The starting design is a nanobody of 124 residues, modelled against an acyl carrier protein from Actinomycetes. It sits across the target's helices and adjoining loops, using all three CDRs and part of its framework.

Target sequence: MSSTDTTGPATTETAEPGSDGVVQALRSYLVEEFLPGTEPERVGTDLDLMNSGVLDSLGLLKLIAWIESRFEVGVDDTDLDPENFRSISAIAGFVSRARSDGR

Starting design: EVQLVESGGRLVRTGGSLRLSCAASGFIPPDITIGWFRQAPGKEREVVAAIRMNTGNTWHADFVKGRFTISRDNAKNTVYLQMNSLKPEDTAVYYCAAVDIYIEGGGEGIRKYWGQGTQVTVSS

Backbone model:
């Protein structure tokens, strides 16, 4: 069942598919940088990184720098929107779109 | 609303040093991060270093670690980037930027503010 239906539920019944390394790399990075002691598989792909307090404004800038280097994409001023960075799923979508645009 | 004014960019020789300043003014949120970005000709803008103003916590991109140091003046709302061991690859327009994540009414947002940039040129 699809159930990353996150309107309300905090459950993590659906894991993001491991179709590429983007989600896995994000989990590892976030654990290493912001959630030491957490197993990466326990970080839900729909966890709200901003509202949960995992990312503060410095953390956001660190994450952006890592994304640009790790995935070789650019993050410009118009990309700095919670829609792009609120969750692992959002970031993975952003990376996919940026790669498609040749950014 | 934050206003940012950069200064200090100039021509320096390879191996030289330079300090950039970013003066912040206006209404400054209590938990704002101020950082430096750079944009070399034909390249995307990239984050160089940042400092969280209320804690003093800093971060530096790997490509500048050991060479650049971000700091703040505790009284002046001013952020500095000390740049040592400069290389031609460091040639760019350097921008000061401020980022604030706010939570209000159950939603989050990002506010960002940019300075106008200061040119750094590193000659061979």
């Amino acid at each position: 069942m699809s159930s990353t239906d996150t309107t309300g539920p905090a459950t993590t019944e659906t894991a993001e598919p491991g179709s590429d390394g983007v989600v896995q790399a994000l989990r590892s990075y976030l654990v290493e940088e912001f959630l030491p002691g957490t197993e990466p598989e326990r970080v839900g792909t729909d966890l709200d990184l901003m509202n949960s307090g995992v990312l503060d404004s410095l953390g956001l800038l660190k994450l952006i720098a890592w994304i640009e280097s790790r995935f070789e994409v650019g993050v410009d001023d118009t990309d700095l929107d919670p829609e792009n960075f609120r969750s692992i799923s959002a970031i993975a979508g952003f990376v996919s779109r940026a790669r498609s645009d040749g950014r | 609303e934050v206003q940012l004014v950069e200064s200090g960019g100039r021509l320096v020789r390879t191996g030289g040093s330079l300090r950039l300043s970013c003066a912040a003014s206006g209404f400054i949120p209590p938990d704002i991060t101020i950082g430096w970005f750079r944009q070399a000709p034909g390249k995307e803008r990239e984050v160089v270093a940042a400092i969280r103003m209320n804690t003093g916590n800093t971060w530096h991109a790997d490509f500048v670690k050991g060479r650049f140091t971000i700091s703040r003046d505790n009284a002046k709302n001013t952020v500095y980037l000390q740049m040592n061991s400069l290389k031609p690859e460091d040639t760019a327009v350097y921008y000061c930027a401020a980022v604030d994540i706010y939570i209000e009414g159950g939603g989050e947002g990002i506010r960002k503010y940019w300075g106008q940039g200061t040119q750094v040129t590193v000659s061979s």

Numbering runs sequentially along each chain and follows no antibody scheme. In CDR1, T33 meets target S57 and L58. In CDR2, R52 forms a salt bridge with target D56, while W59 rests on target K62 and A65. CDR3 spreads over a largely hydrophobic patch that includes target M50, L60, L61, L80 and P82, and framework residues F37, V47 and W114 reach target L61, A65 and D77, respectively.

All structures and binding outcomes here are predictions drawn from a modelled interface, and none is measured. Each step makes its replacements in the running best and is compared with it.

Binder A50 grazes target L58 and L61, and binder K112 rests on target L80. What follows from A50I+K112Y?

Prediction: Computed binding goes down sharply. The model finds no reliable pose, so there are no new contacts to read. Both side chains become bulkier, which makes crowding plausible, but this step cannot tell us which replacement is responsible.

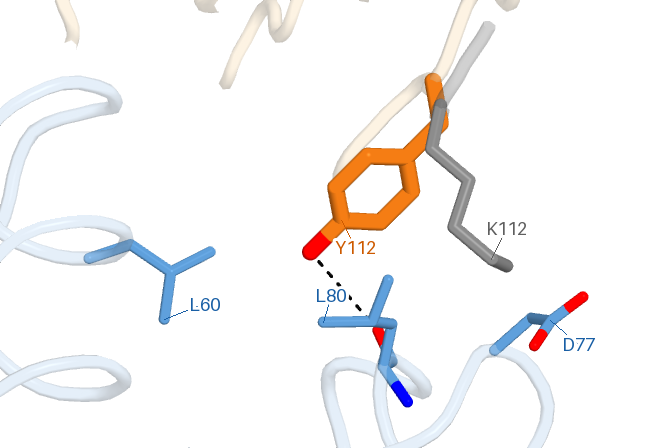
K112Y beside target L60, D77 and L80, with the old side chain gray, the new one orange and target residues blue. Throughout, dashed lines are the polar contacts of just the one model drawn; the text counts only contacts that most of the models share.

In CDR3, V99 lies against target L61. What does V99A do?

Prediction: A large predicted loss, again without a dependable pose. Alanine lacks valine's two methyl branches, so it probably leaves the target's leucine less well covered.

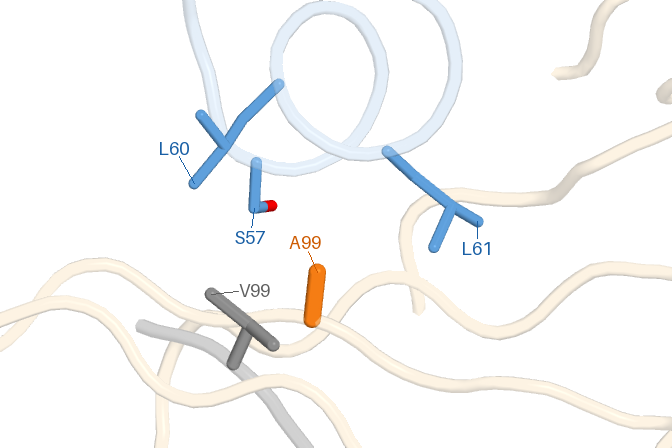
V99A with target S57, L60 and L61.

Binder T33 touches target S57 and L58, hydrogen bonding to the serine and to the leucine's backbone. How does T33N fare?

Prediction: It is predicted to bind far worse, and the binder cannot be placed with confidence. Asparagine can also form hydrogen bonds, but its longer, flat amide may not fit so close to the target's backbone.

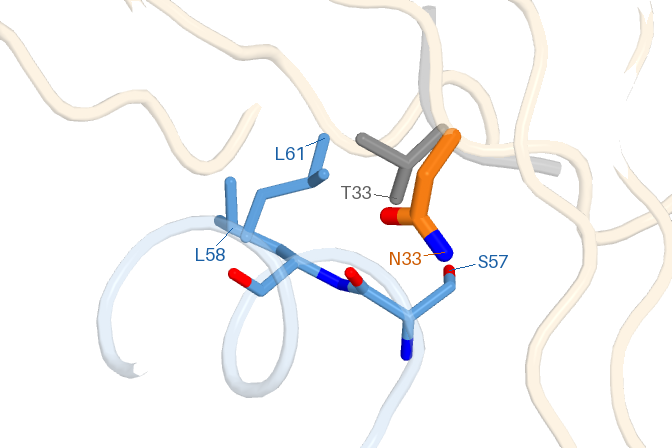
T33N laid onto the earlier design's pose, near target S57, L58 and L61.

Return to binder K112, which leans on target L80. What happens with K112R?

Prediction: The modelled interface improves, and this becomes the running best. R112 keeps the L80 contact, forms a salt bridge with target D77 and hydrogen bonds to the backbone of target V75. Arginine's broad charged tip probably reaches partners that lysine misses. Elsewhere, binder V99 picks up target L60, while binder W114 gives up its hydrogen bond to D77.

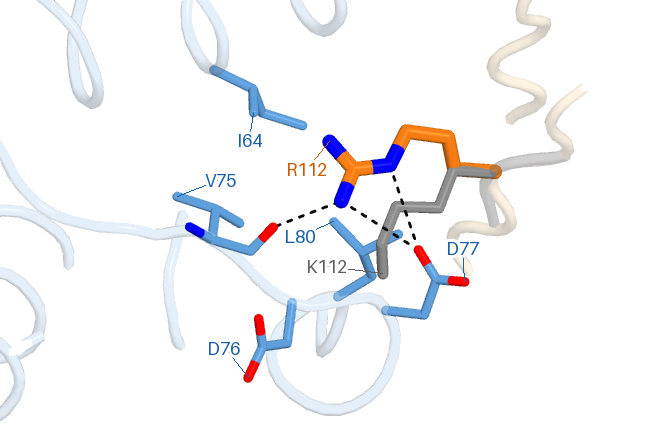
K112R, with the old binder laid onto the new pose, among target I64, V75, D76, D77 and L80.

In CDR3, E108 forms a salt bridge with target R86. What comes of exchanging charge for hydrocarbon in E108L?

Prediction: Computed binding stays about level, and E108 is kept. The leucine loses the salt bridge and settles against target M50. One contact may simply compensate for the other.

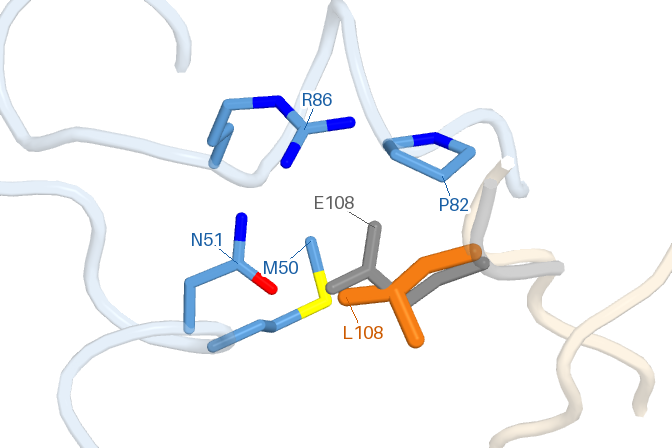
E108L with target M50, N51, P82 and R86.

Binder D31 now touches and hydrogen bonds to target S57, while binder I101 nestles among target M50, D56, S57 and L60. Where does D31E+I101T lead?

Prediction: The modelled interface deteriorates. E31 holds S57 only through a backbone hydrogen bond, and T101 keeps M50 and S57 but loses D56 and L60. Binder V99 also parts from L60. A smaller, polar threonine may suit this hydrophobic patch poorly, though the longer glutamate could share the blame.

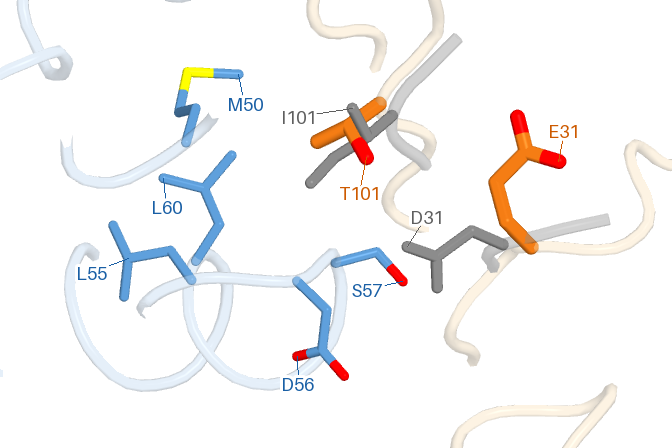
D31E+I101T with target M50, L55, D56, S57 and L60.

Binder I28 has no steady contact with the target, whereas T33 touches target S57, L58 and L61 and hydrogen bonds to S57 and L58. What should we expect of I28P+T33A?

Prediction: Computed binding goes up, and both replacements enter the running best. P28 makes no steady contact either. A33 gives up the hydroxyl's hydrogen bonds, yet still fits against S57 and L58 and keeps its backbone hydrogen bond to S57. Alanine may sit more easily here, or proline may stiffen CDR1; the step does not separate the two.

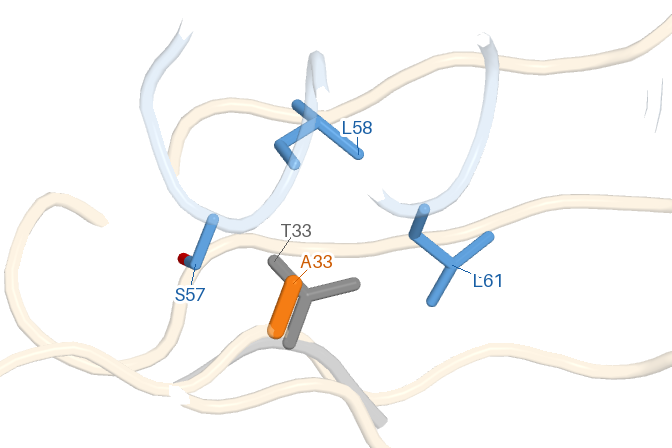
T33A next to target S57, L58 and L61.

Binder V99 now contacts both L60 and L61 of the target. How does V99A play out in this setting?

Prediction: The variant is predicted to bind worse. This time there is a pose to inspect, in which A99 reaches L61 but not L60, and binder I110 shifts from target P82 to D81 and F85. Losses in two backgrounds suggest that valine's bulk is needed to fill this space.

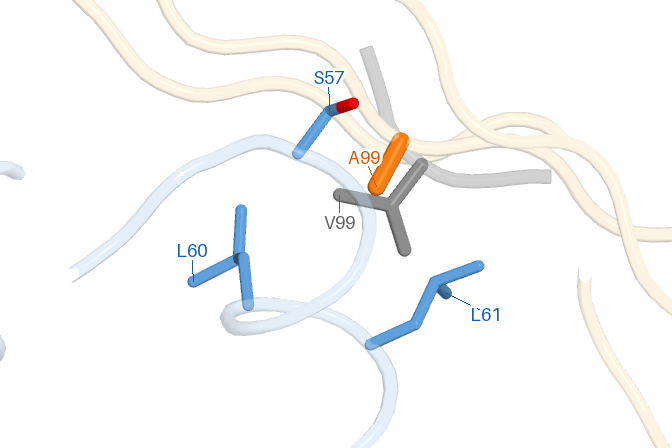
V99A alongside target S57, L60 and L61.

Binder A33 sits against target S57 and L58, with a backbone hydrogen bond to S57. What is the effect of A33V?

Prediction: Computed binding goes down steeply. V33 touches the same residues, but the backbone hydrogen bond disappears, as does binder D31's hold on S57. The branched side chain probably pushes CDR1 away. Threonine has a similar shape, but its hydrogen bonds may have offset that cost.

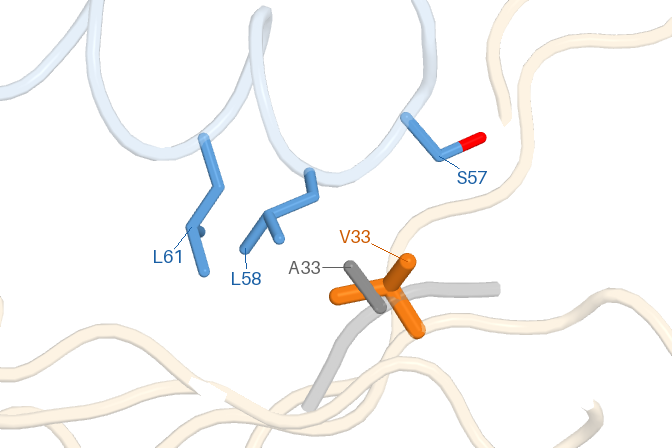
A33V with target S57, L58 and L61.

Next door, binder I32 only brushes target S57. What about I32V?

Prediction: There is little change in computed binding, so I32 stays. Valine brushes S57 just as lightly, suggesting that the extra carbon contributes little to the interface.

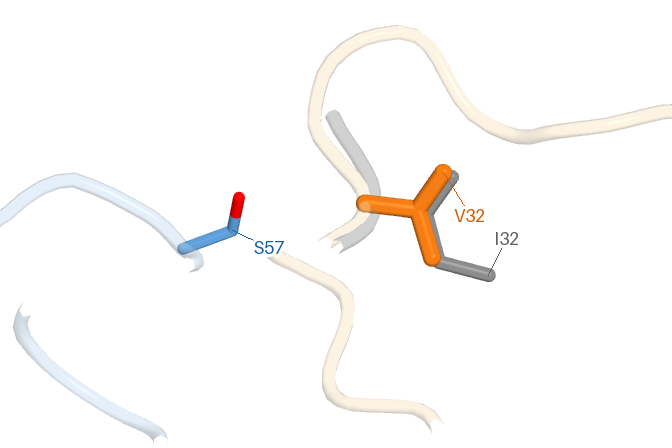
I32V near target S57.

In CDR3, D100 has no lasting contact with the target. How does the design respond to D100I?

Prediction: A predicted gain, carried into the running best. I100 has no lasting contact either; elsewhere, binder E108 gains target M50 and binder F37 loses target A65. These contacts do not explain the result. An effect on the shape of CDR3 is one possibility.

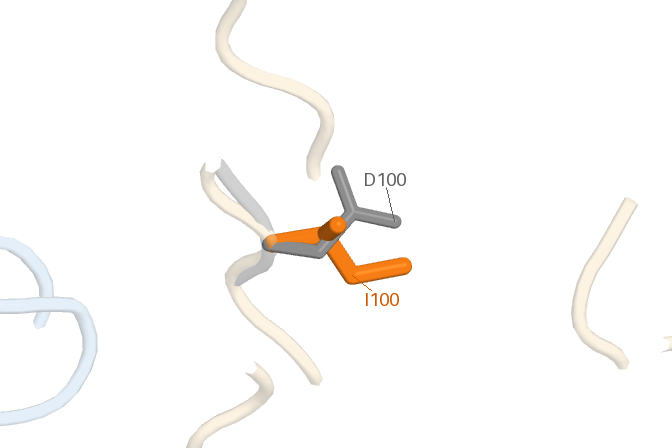
D100I, with no target residue close enough to be drawn.

Binder D31 lies against target S57 and hydrogen bonds to it. What happens when D31N removes its charge?

Prediction: The variant is predicted to bind about as well, and D31 is retained. N31 makes a backbone hydrogen bond to S57, while binder A33 loses its own. The negative charge itself therefore seems dispensable.

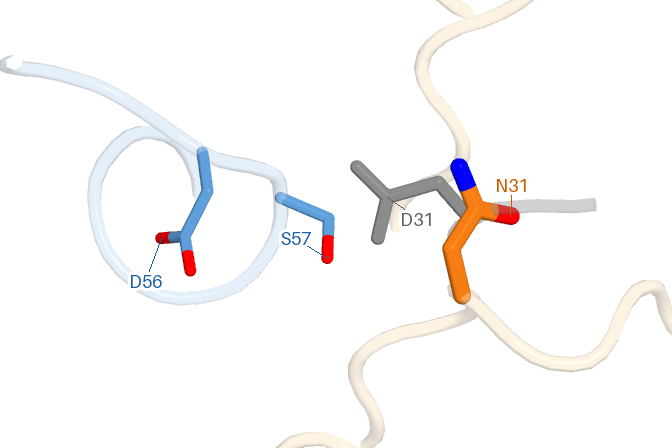
D31N beside target D56 and S57.

Binder A50 now rests on target L61, and D31 still bonds to target S57. What does D31N+A50Y bring?

Prediction: The modelled interface deteriorates badly, leaving no trustworthy pose. Since D31N alone changes little, A50Y is the likely cause. A tyrosine ring probably cannot fit beside L61, a reading that also agrees with the earlier loss involving A50I.

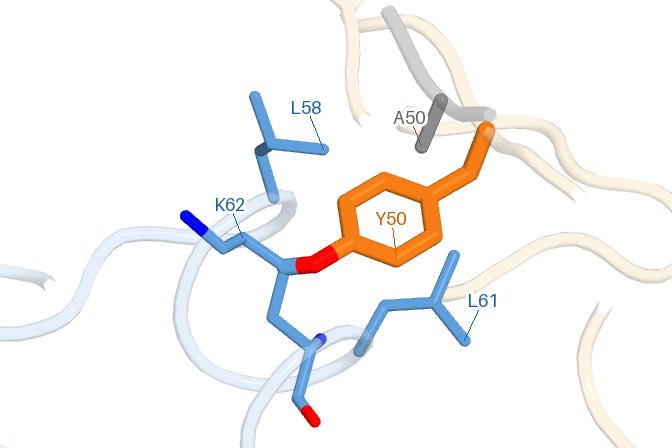
A50Y with target L58, L61 and K62.

In CDR3, G109 makes glancing contact with target P82. What if G109V gives it a side chain?

Prediction: Computed binding holds roughly steady, and the running best keeps glycine. V109 still only skims P82, so the added atoms probably find room without finding a partner.

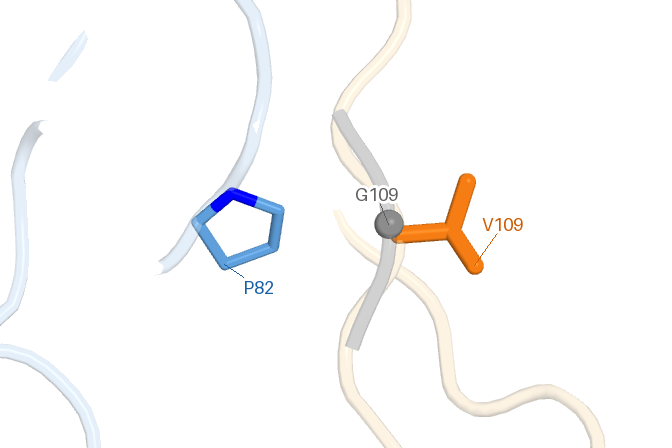
G109V near target P82.

In the running best, binder R112 hydrogen bonds to the backbone of target V75. How does R112G turn out?

Prediction: The predicted loss is large. G112 loses that bond and scarcely reaches target D77 and L80. Binder E108 also loses its salt bridge to target R86, while binder R45 gains one to target E68. Such scattered changes suggest that arginine helps set the orientation of the whole binder.

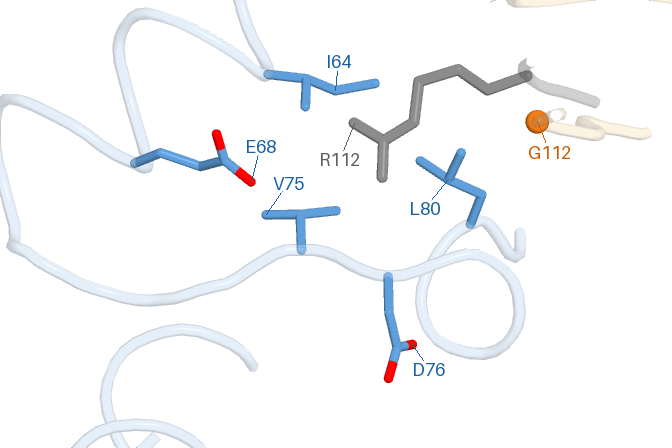
R112G among target I64, E68, V75, D76 and L80.

In CDR1, P30 has no consistent partner on the target. What follows from P30G?

Prediction: The modelled interface is about as good as before, and P30 remains. Glycine finds no partner either, and the loop appears to tolerate more flexibility here.

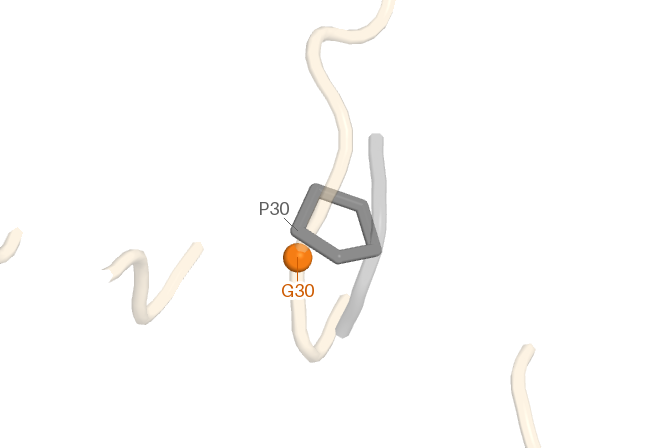
P30G, with no target residue near enough to show.

Binder G35 lies just within reach of target L61. What does G35N do?

Prediction: It is predicted to bind much worse. N35 now presses on L61, but binder F37 loses its contact with that leucine. New polar contacts elsewhere, including binder R45 with target E68, do not make up for it. The amide probably intrudes where the phenylalanine ring offers L61 a better hydrophobic partner.

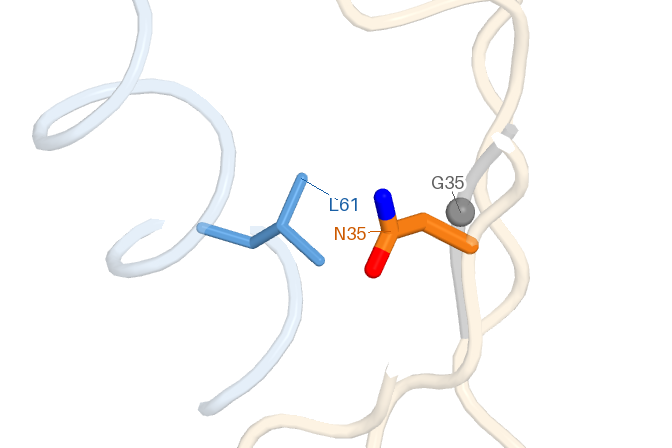
G35N beside target L61.

The best design overall carries I28P+T33A+D100I+K112R. It is predicted to bind far better than the start, and its interface is modelled with confidence.

Final design: EVQLVESGGRLVRTGGSLRLSCAASGFPPPDIAIGWFRQAPGKEREVVAAIRMNTGNTWHADFVKGRFTISRDNAKNTVYLQMNSLKPEDTAVYYCAAVIIYIEGGGEGIRRYWGQGTQVTVSS

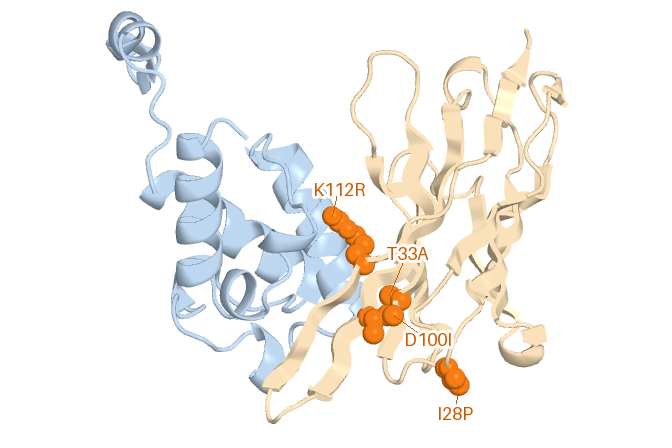
The whole final complex, with the target pale blue, the binder pale orange and side chains that differ from the start as orange spheres.

What, then, does this target want from a binder? The predictions favor close hydrophobic cover of target L60 and L61, supplied by binder F37, A50, V99, I101 and I110. Size matters in both directions: position 99 does better with valine than alanine, while positions 33, 35 and 50 favor the small alanine, glycine and alanine.

Around that core, the predictions favor arginine at binder position 112, reaching the backbone of target V75. Binder D31 and A33 hold target S57, and binder R52 pairs with target D56, though no step tests R52. Away from direct contact, isoleucine is preferred to aspartate at 100, while proline at 28 is supported only together with A33. Binder positions 30, 31, 32, 108 and 109 tolerate the single replacements tried. The changes to avoid are added bulk at 33, 35 or 50, thinner hydrophobic packing at 99 and possibly 101, and removal of the arginine at 112.